Researcher: How does a binder grip a surface made largely of alanines and other nonpolar residues, with a few polar groups among them? The site belongs to a DUF3305 domain-containing protein from Stappiaceae, and the binder is a 67-residue minibinder.

Target: MEREITYPVAIVIERRDSRNPWTDHIWQVVDILPESPKHKGWQELPSATSSVEEDESKAGLNVRRFCYGPASVTLHRRLGEAYDHNILTQQPAIWVMLDDTDDSPVPFKLRGVTVDPYEAQGFLDAAEGLAERLPMPAPILAWMAAYMQQMPEPEQFKKRKRINFKREDDQKFGKDPIFTEQGKKLP

Starting binder: PSEAEIALRELDAEFEEMIEEYQSFLQRKRENNDDDEAAIRRRYNLFQAQAAAYLKEREKLLALIAQ

Co-folded model of the target and the binder:
Amino acid sequence: MEREITYPVAIVIERRDSRNPWTDHIWQVVDILPESPKHKGWQELPSATSSVEEDESKAGLNVRRFCYGPASVTLHRRLGEAYDHNILTQQPAIWVMLDDTDDSPVPFKLRGVTVDPYEAQGFLDAAEGLAERLPMPAPILAWMAAYMQQMPEPEQFKKRKRINFKREDDQKFGKDPIFTEQGKKLP
Amino acid sequence: PSEAEIALRELDAEFEEMIEEYQSFLQRKRENNDDDEAAIRRRYNLFQAQAAAYLKEREKLLALIAQ
């Protein structure tokens, strides 16, 4: 069982024109893609130049999208309880965290991507840069769920001492004696 | 789009239905104030198995697309 595993992601943000006199633009993280892009760093995505969506009753605000990659989300074996908490919620989530920079045309640098809600809360409380909670992409949710299936030992295996001494392998309450001190039961 | 790309889209859609079923199960448990831990764990174990199968098949399709 691996101590750390990674999954490739790409980050999509939007820049919209603002009618606010104190702010020229509004930035938002809008998507996370479960794949590596073919480019490196920020790349502007094609706008809807062939899709003329004109709203004559509203200001024609420009929307520009940028995609960042390669990036990854990492699972750590010792954080299984945090991942279980995320997956057992009604809306499994992934958080994207960006730091402010002076760069142009995108004034952000990727700080990280996390599926640990406690790490994410710490960043959100700091109120720096951009941070967004997004629905977890299905492939990433599957990847997390499969990883957690392989590694129940630290948190889910609280009675390993009793199992080692009792040899109660006929009990199938979902807590069968998978491990002994020597890795395999008596056979 | 290739046959593998079509199959990948269909596979992803099927798994999204499984996610919705899982989330609906958890929602019903919460709405009914029903915290039957054994039932919740059994349903979670089923979802983990579905996720493992989905991921394995998805990897095969991605490899075909990359050829």

Modeller: It lays two helices against the site. All structures and binding outcomes here are computed, and none is measured in an assay. Each round is compared with the parent sequence, the best design up to that point.

Researcher: Binder Ala51, in helix 2, rests against target Ala142. What does A51F do?

Modeller: Predicted affinity falls sharply, and no reliable pose emerges. There is probably no room for a ring where the helices meet so closely.

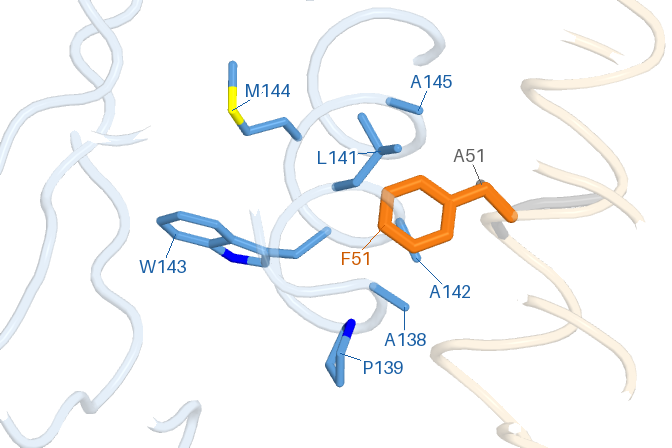
A51F laid onto the parent's pose near target Leu141, Ala142 and Trp143, with the old side chain gray, the new one orange and target residues blue. Only one of the repeated predictions is pictured each time, with dashes for its possible hydrogen bonds; only those that persist from model to model count as bonds in the text.

Researcher: In helix 1, binder Glu16 only grazes target Ala138. What about E16W?

Modeller: Predicted affinity falls. The binder's placement becomes uncertain, so the contacts offer no explanation.

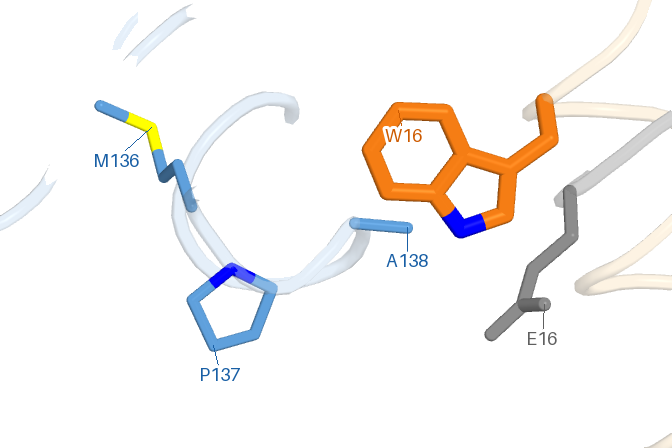
E16W beside target Met136, Pro137 and Ala138.

Researcher: Binder Gln27 hydrogen-bonds to target Gln90. What if Q27N shortens it?

Modeller: Predicted affinity holds about level. The pose shifts and asparagine makes the same bond, so either amide seems to serve.

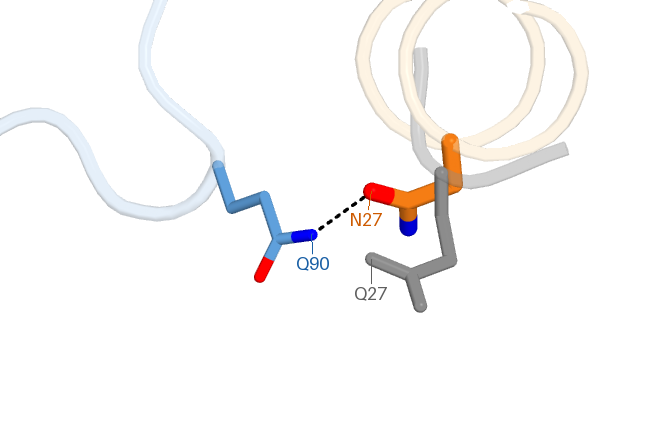
Q27N with target Gln90.

Researcher: R30E reverses the charge of binder Arg30, which hardly reaches target Gln90. What follows?

Modeller: A large rise in predicted affinity, so R30E enters the parent sequence. In a shifted pose, Glu30 takes over from binder Gln27 in hydrogen-bonding to target Gln90. Binder Tyr22 now meets target Ile87 and bonds to its backbone, while binder Arg41 reaches target Glu153. A carboxylate is a good acceptor for an amide, though the wider rearrangement may also contribute.

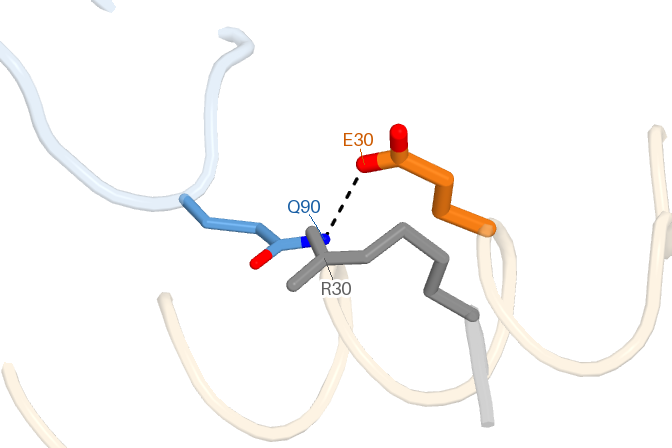
R30E with target Gln90.

Researcher: Binder Tyr44 hydrogen-bonds to target Asp84 and lies against target Ile87, Leu88, Pro154 and Phe157. How does Y44H fare?

Modeller: Predicted affinity is about the same. Histidine keeps only target Leu88, and binder Tyr22 and Arg41 lose contacts as the pose moves. Binder Tyr54 gains target Pro139, which may partly compensate.

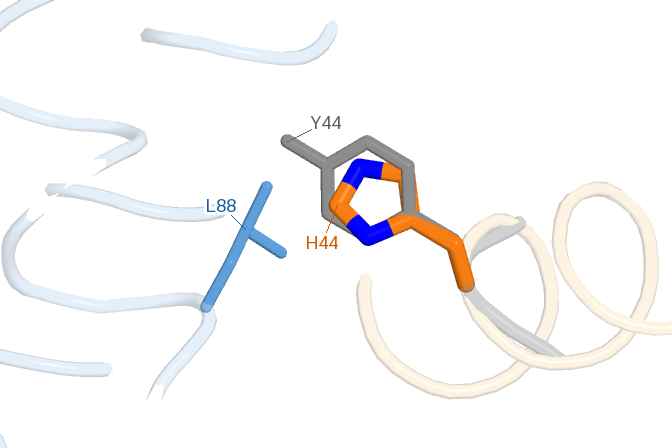
Y44H near target Leu88, with the old binder laid onto the new pose.

Researcher: Binder Arg41 forms a salt bridge with target Glu153, and both touches target Phe157 and bonds to its backbone. And R41Y?

Modeller: Predicted affinity falls. The pose shifts, leaving tyrosine against target Pro154 and Phe157 with neither polar link. That loss, or the rigid ring's fit, could be responsible.

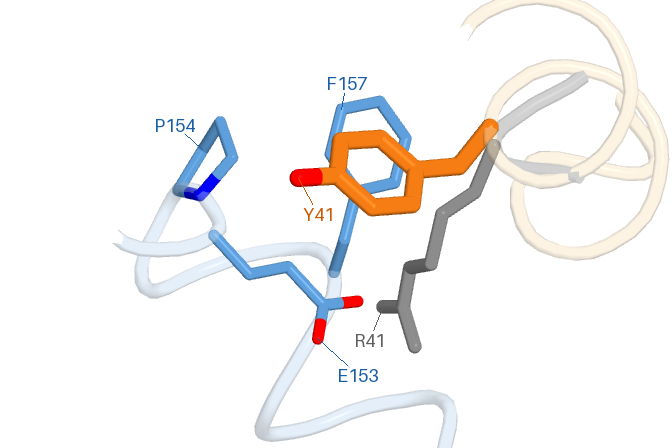
R41Y near target Glu153, Pro154 and Phe157, with the old binder laid onto the new pose.

Researcher: Binder Gln27 now simply leans on target Gln90. What does Q27K change?

Modeller: Little, in predicted affinity. Lysine makes the same contact, suggesting that the amide is dispensable.

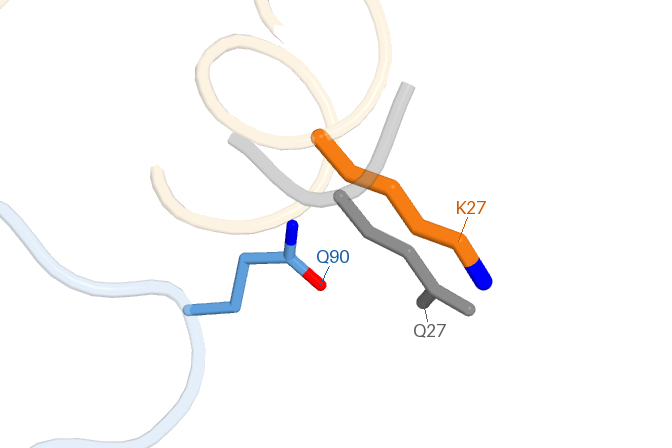
Q27K with target Gln90.

Researcher: What about R41K, where the binder's arginine engages target Glu153 and Phe157?

Modeller: Predicted affinity stays level. Lysine retains both contacts and the salt bridge, so the lost backbone bond appears to matter little.

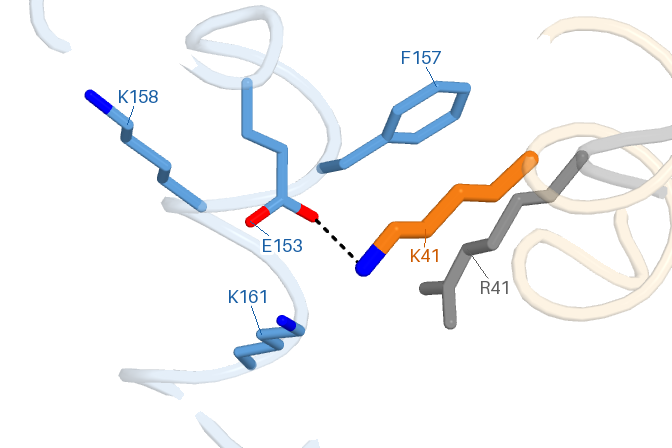
R41K among target Glu153, Phe157, Lys158 and Lys161.

Researcher: Binder Tyr54 covers target Ala142. What happens with Y54L?

Modeller: Predicted affinity falls steeply. Leucine finds no lasting contact, and in the altered pose binder Tyr22, Gln27 and Arg41 lose packing, although binder Ala52 gains target Ala146. The ring's reach probably helps seat the binder.

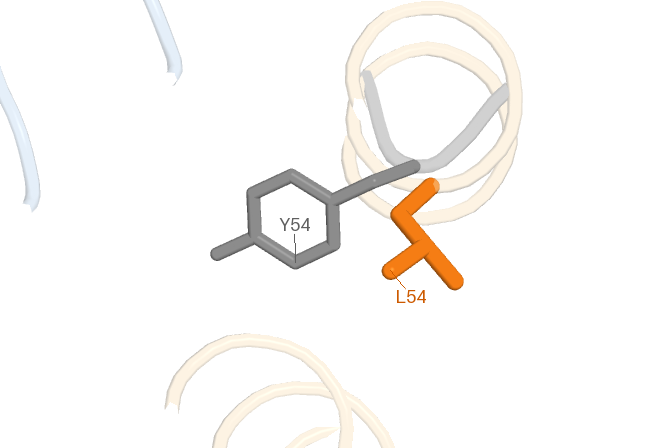
Y54L with the old binder laid onto the new pose and no target residue near enough to draw.

Researcher: Binder Ile19 sits against target Ala138 and Leu141. And I19T?

Modeller: There is a large fall in predicted affinity. Threonine keeps only target Ala138 and the pose moves. Binder Gln48 gains a bond to the backbone of target Ala145, but binder Glu30 loses its bond, and Tyr22 and Gln27 on the same helix lose packing. A smaller, polar side chain presumably covers this nonpolar patch poorly.

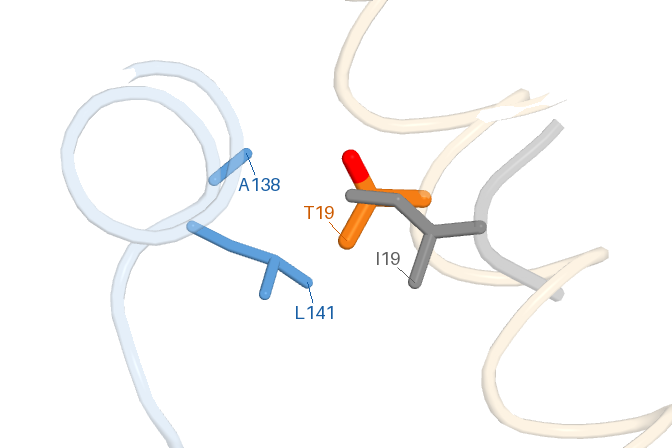
I19T with target Ala138 and Leu141.

Researcher: Binder Ala52 lies at the edge of contact with target Ala146 and Gln149. What does A52V do?

Modeller: Predicted affinity rises, and A52V joins R30E in the parent sequence. Valine packs against target Ala146, its extra methyl groups likely filling a small gap.

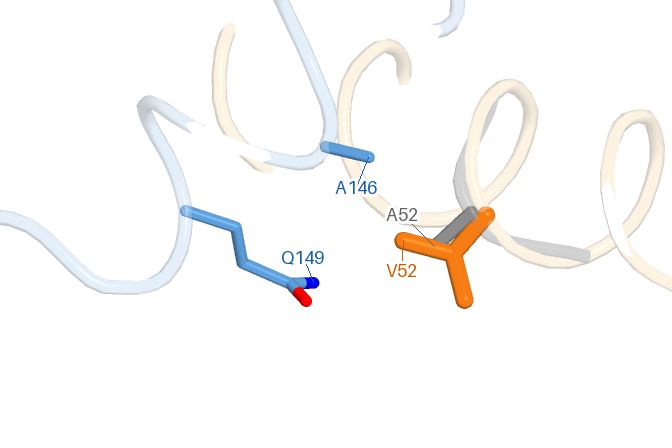
A52V with target Ala146 and Gln149.

Researcher: Binder Arg58 lies along target Pro139. How about R58P?

Modeller: Predicted affinity falls a long way, with no dependable pose. Proline lacks a backbone amide hydrogen and probably disrupts helix 2.

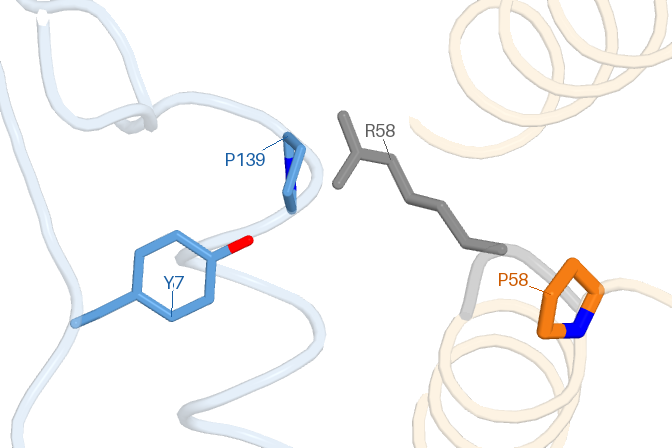
R58P laid onto the parent's pose near target Tyr7 and Pro139.

Researcher: Binder Phe47 contacts target Leu141 and Ala145. What comes of F47K?

Modeller: A steep fall in predicted affinity, and the binder cannot be placed with confidence. Burying a charge against those nonpolar residues is likely costly.

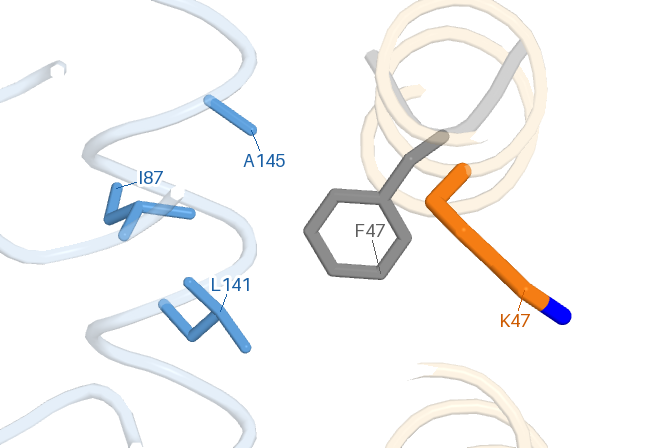
F47K with target Ile87, Leu141 and Ala145.

Researcher: Back at binder Glu16, which skims target Ala138, what does E16L give?

Modeller: Predicted affinity falls. Leucine makes just as little contact, so the interface doesn't explain it. Since tryptophan also loses ground, this position may prefer a polar or acidic residue.

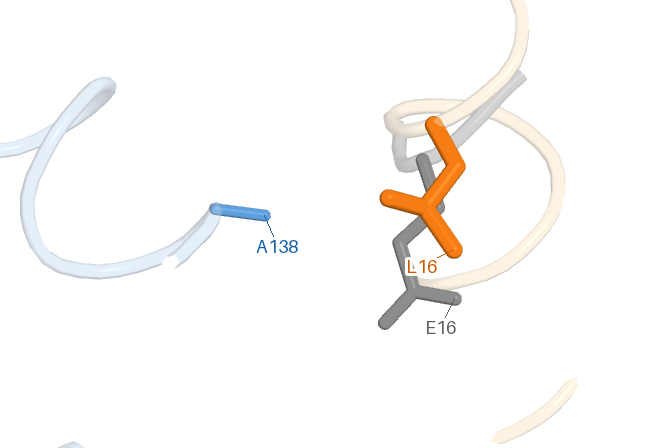
E16L with target Ala138.

Researcher: Binder Gln48 touches target Ala145 and Gln149. And Q48V?

Modeller: Predicted affinity hardly moves. Valine keeps target Gln149 as the pose shifts. Binder Tyr22 and Tyr44 lose their hydrogen bonds, perhaps offset by new packing on target Leu88 and Pro139.

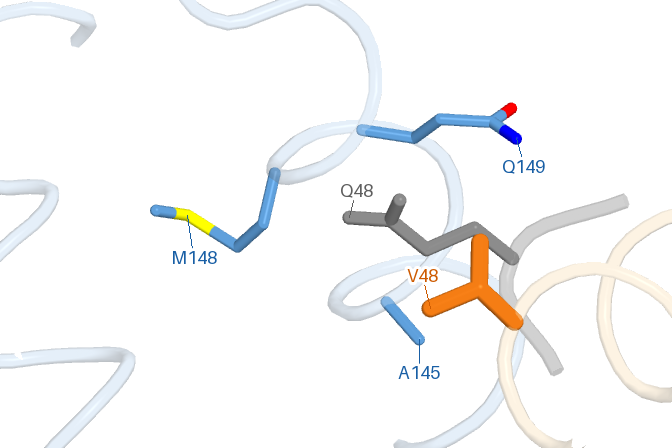
Q48V with target Ala145, Met148 and Gln149.

Researcher: Binder Tyr22 rests on target Ile87 and hydrogen-bonds to its backbone. What if Y22F removes the hydroxyl?

Modeller: Predicted affinity rises, so the parent sequence takes Y22F. Yet phenylalanine only brushes target Ile87 and Leu88, and binder Leu26, Ile40 and Tyr44 each lose a contact. The contacts don't account for the gain, though a ring without a hydroxyl may shed water more easily.

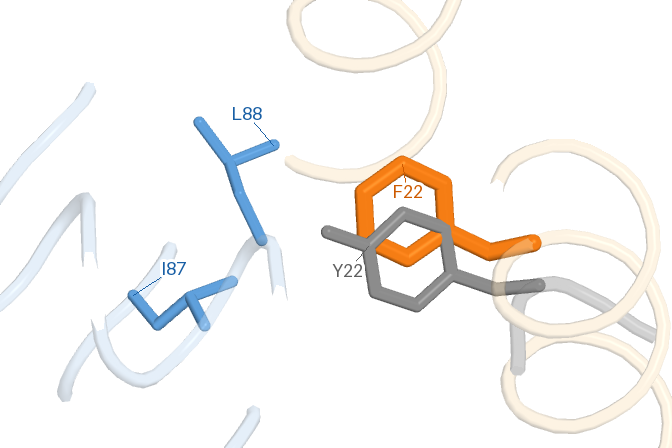
Y22F with target Ile87 and Leu88.

Researcher: In this parent sequence, binder Arg41 scarcely meets target Glu153 and Phe157. What about R41L?

Modeller: Predicted affinity is essentially unchanged. Leucine packs against both, so a positive charge seems unnecessary in this background.

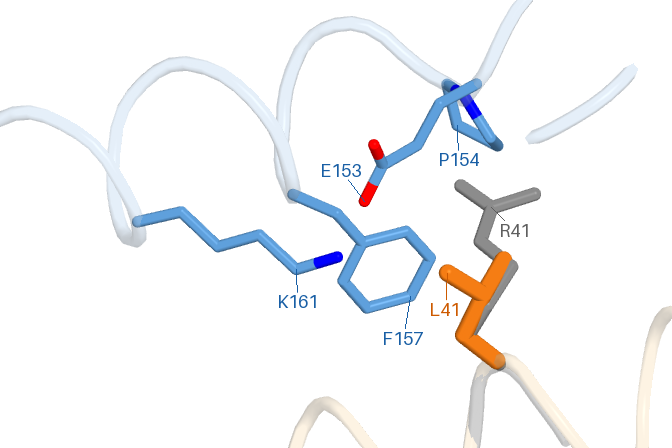
R41L among target Glu153, Pro154, Phe157 and Lys161.

Researcher: Binder Leu55 nestles against target Ala142 and Trp143. How does L55M compare?

Modeller: Predicted affinity holds steady. Methionine keeps both contacts, probably because it is similarly sized and nonpolar.

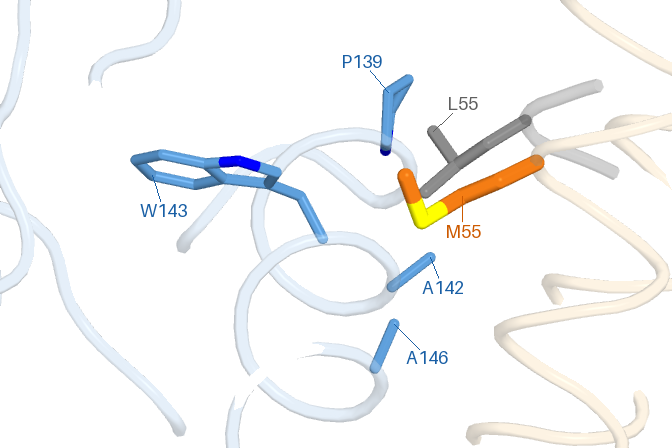
L55M with target Pro139, Ala142, Trp143 and Ala146.

Researcher: Which design is best overall?

Modeller: The one carrying R30E+A52V+Y22F, with a confidently modelled interface and predicted affinity far above the start.

Its sequence: PSEAEIALRELDAEFEEMIEEFQSFLQRKEENNDDDEAAIRRRYNLFQAQAVAYLKEREKLLALIAQ

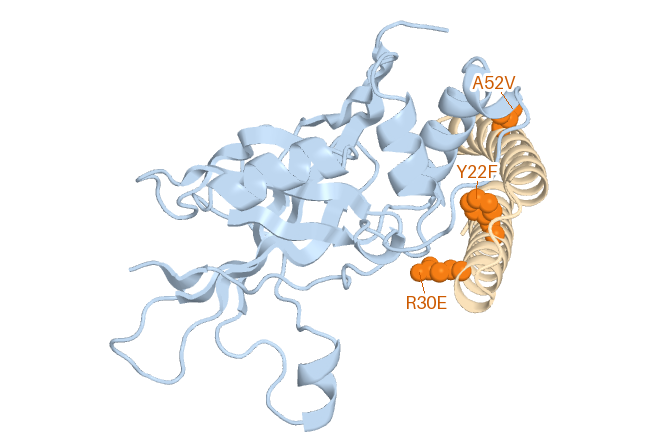
The whole final complex, with the target pale blue, the binder pale orange and the side chains of R30E+A52V+Y22F as orange spheres.

Researcher: So what does this target want from a binder?

Modeller: The predictions favor a closely fitted nonpolar face over the target helix bearing Ala138 to Ala146. On the binder, that means isoleucine at 19, aromatic rings at 47 and 54, a small alanine at 51, valine at 52, and leucine or methionine at 55. Binder Phe15 and Leu26 also make nonpolar contacts, but are untested.

Near target Ile87 to Gln90, they favor binder Glu30 as a hydrogen-bond acceptor, and phenylalanine over tyrosine at 22. Binder positions 27, 44 and 48 tolerate the replacements tried, and 41 accepts lysine or leucine.

They disfavor, on the binder, a bulky ring at 51, a polar threonine at 19, lysine's charge at 47, leucine in place of the ring at 54, proline at 58, tyrosine at 41, and hydrophobic replacements for Glu16.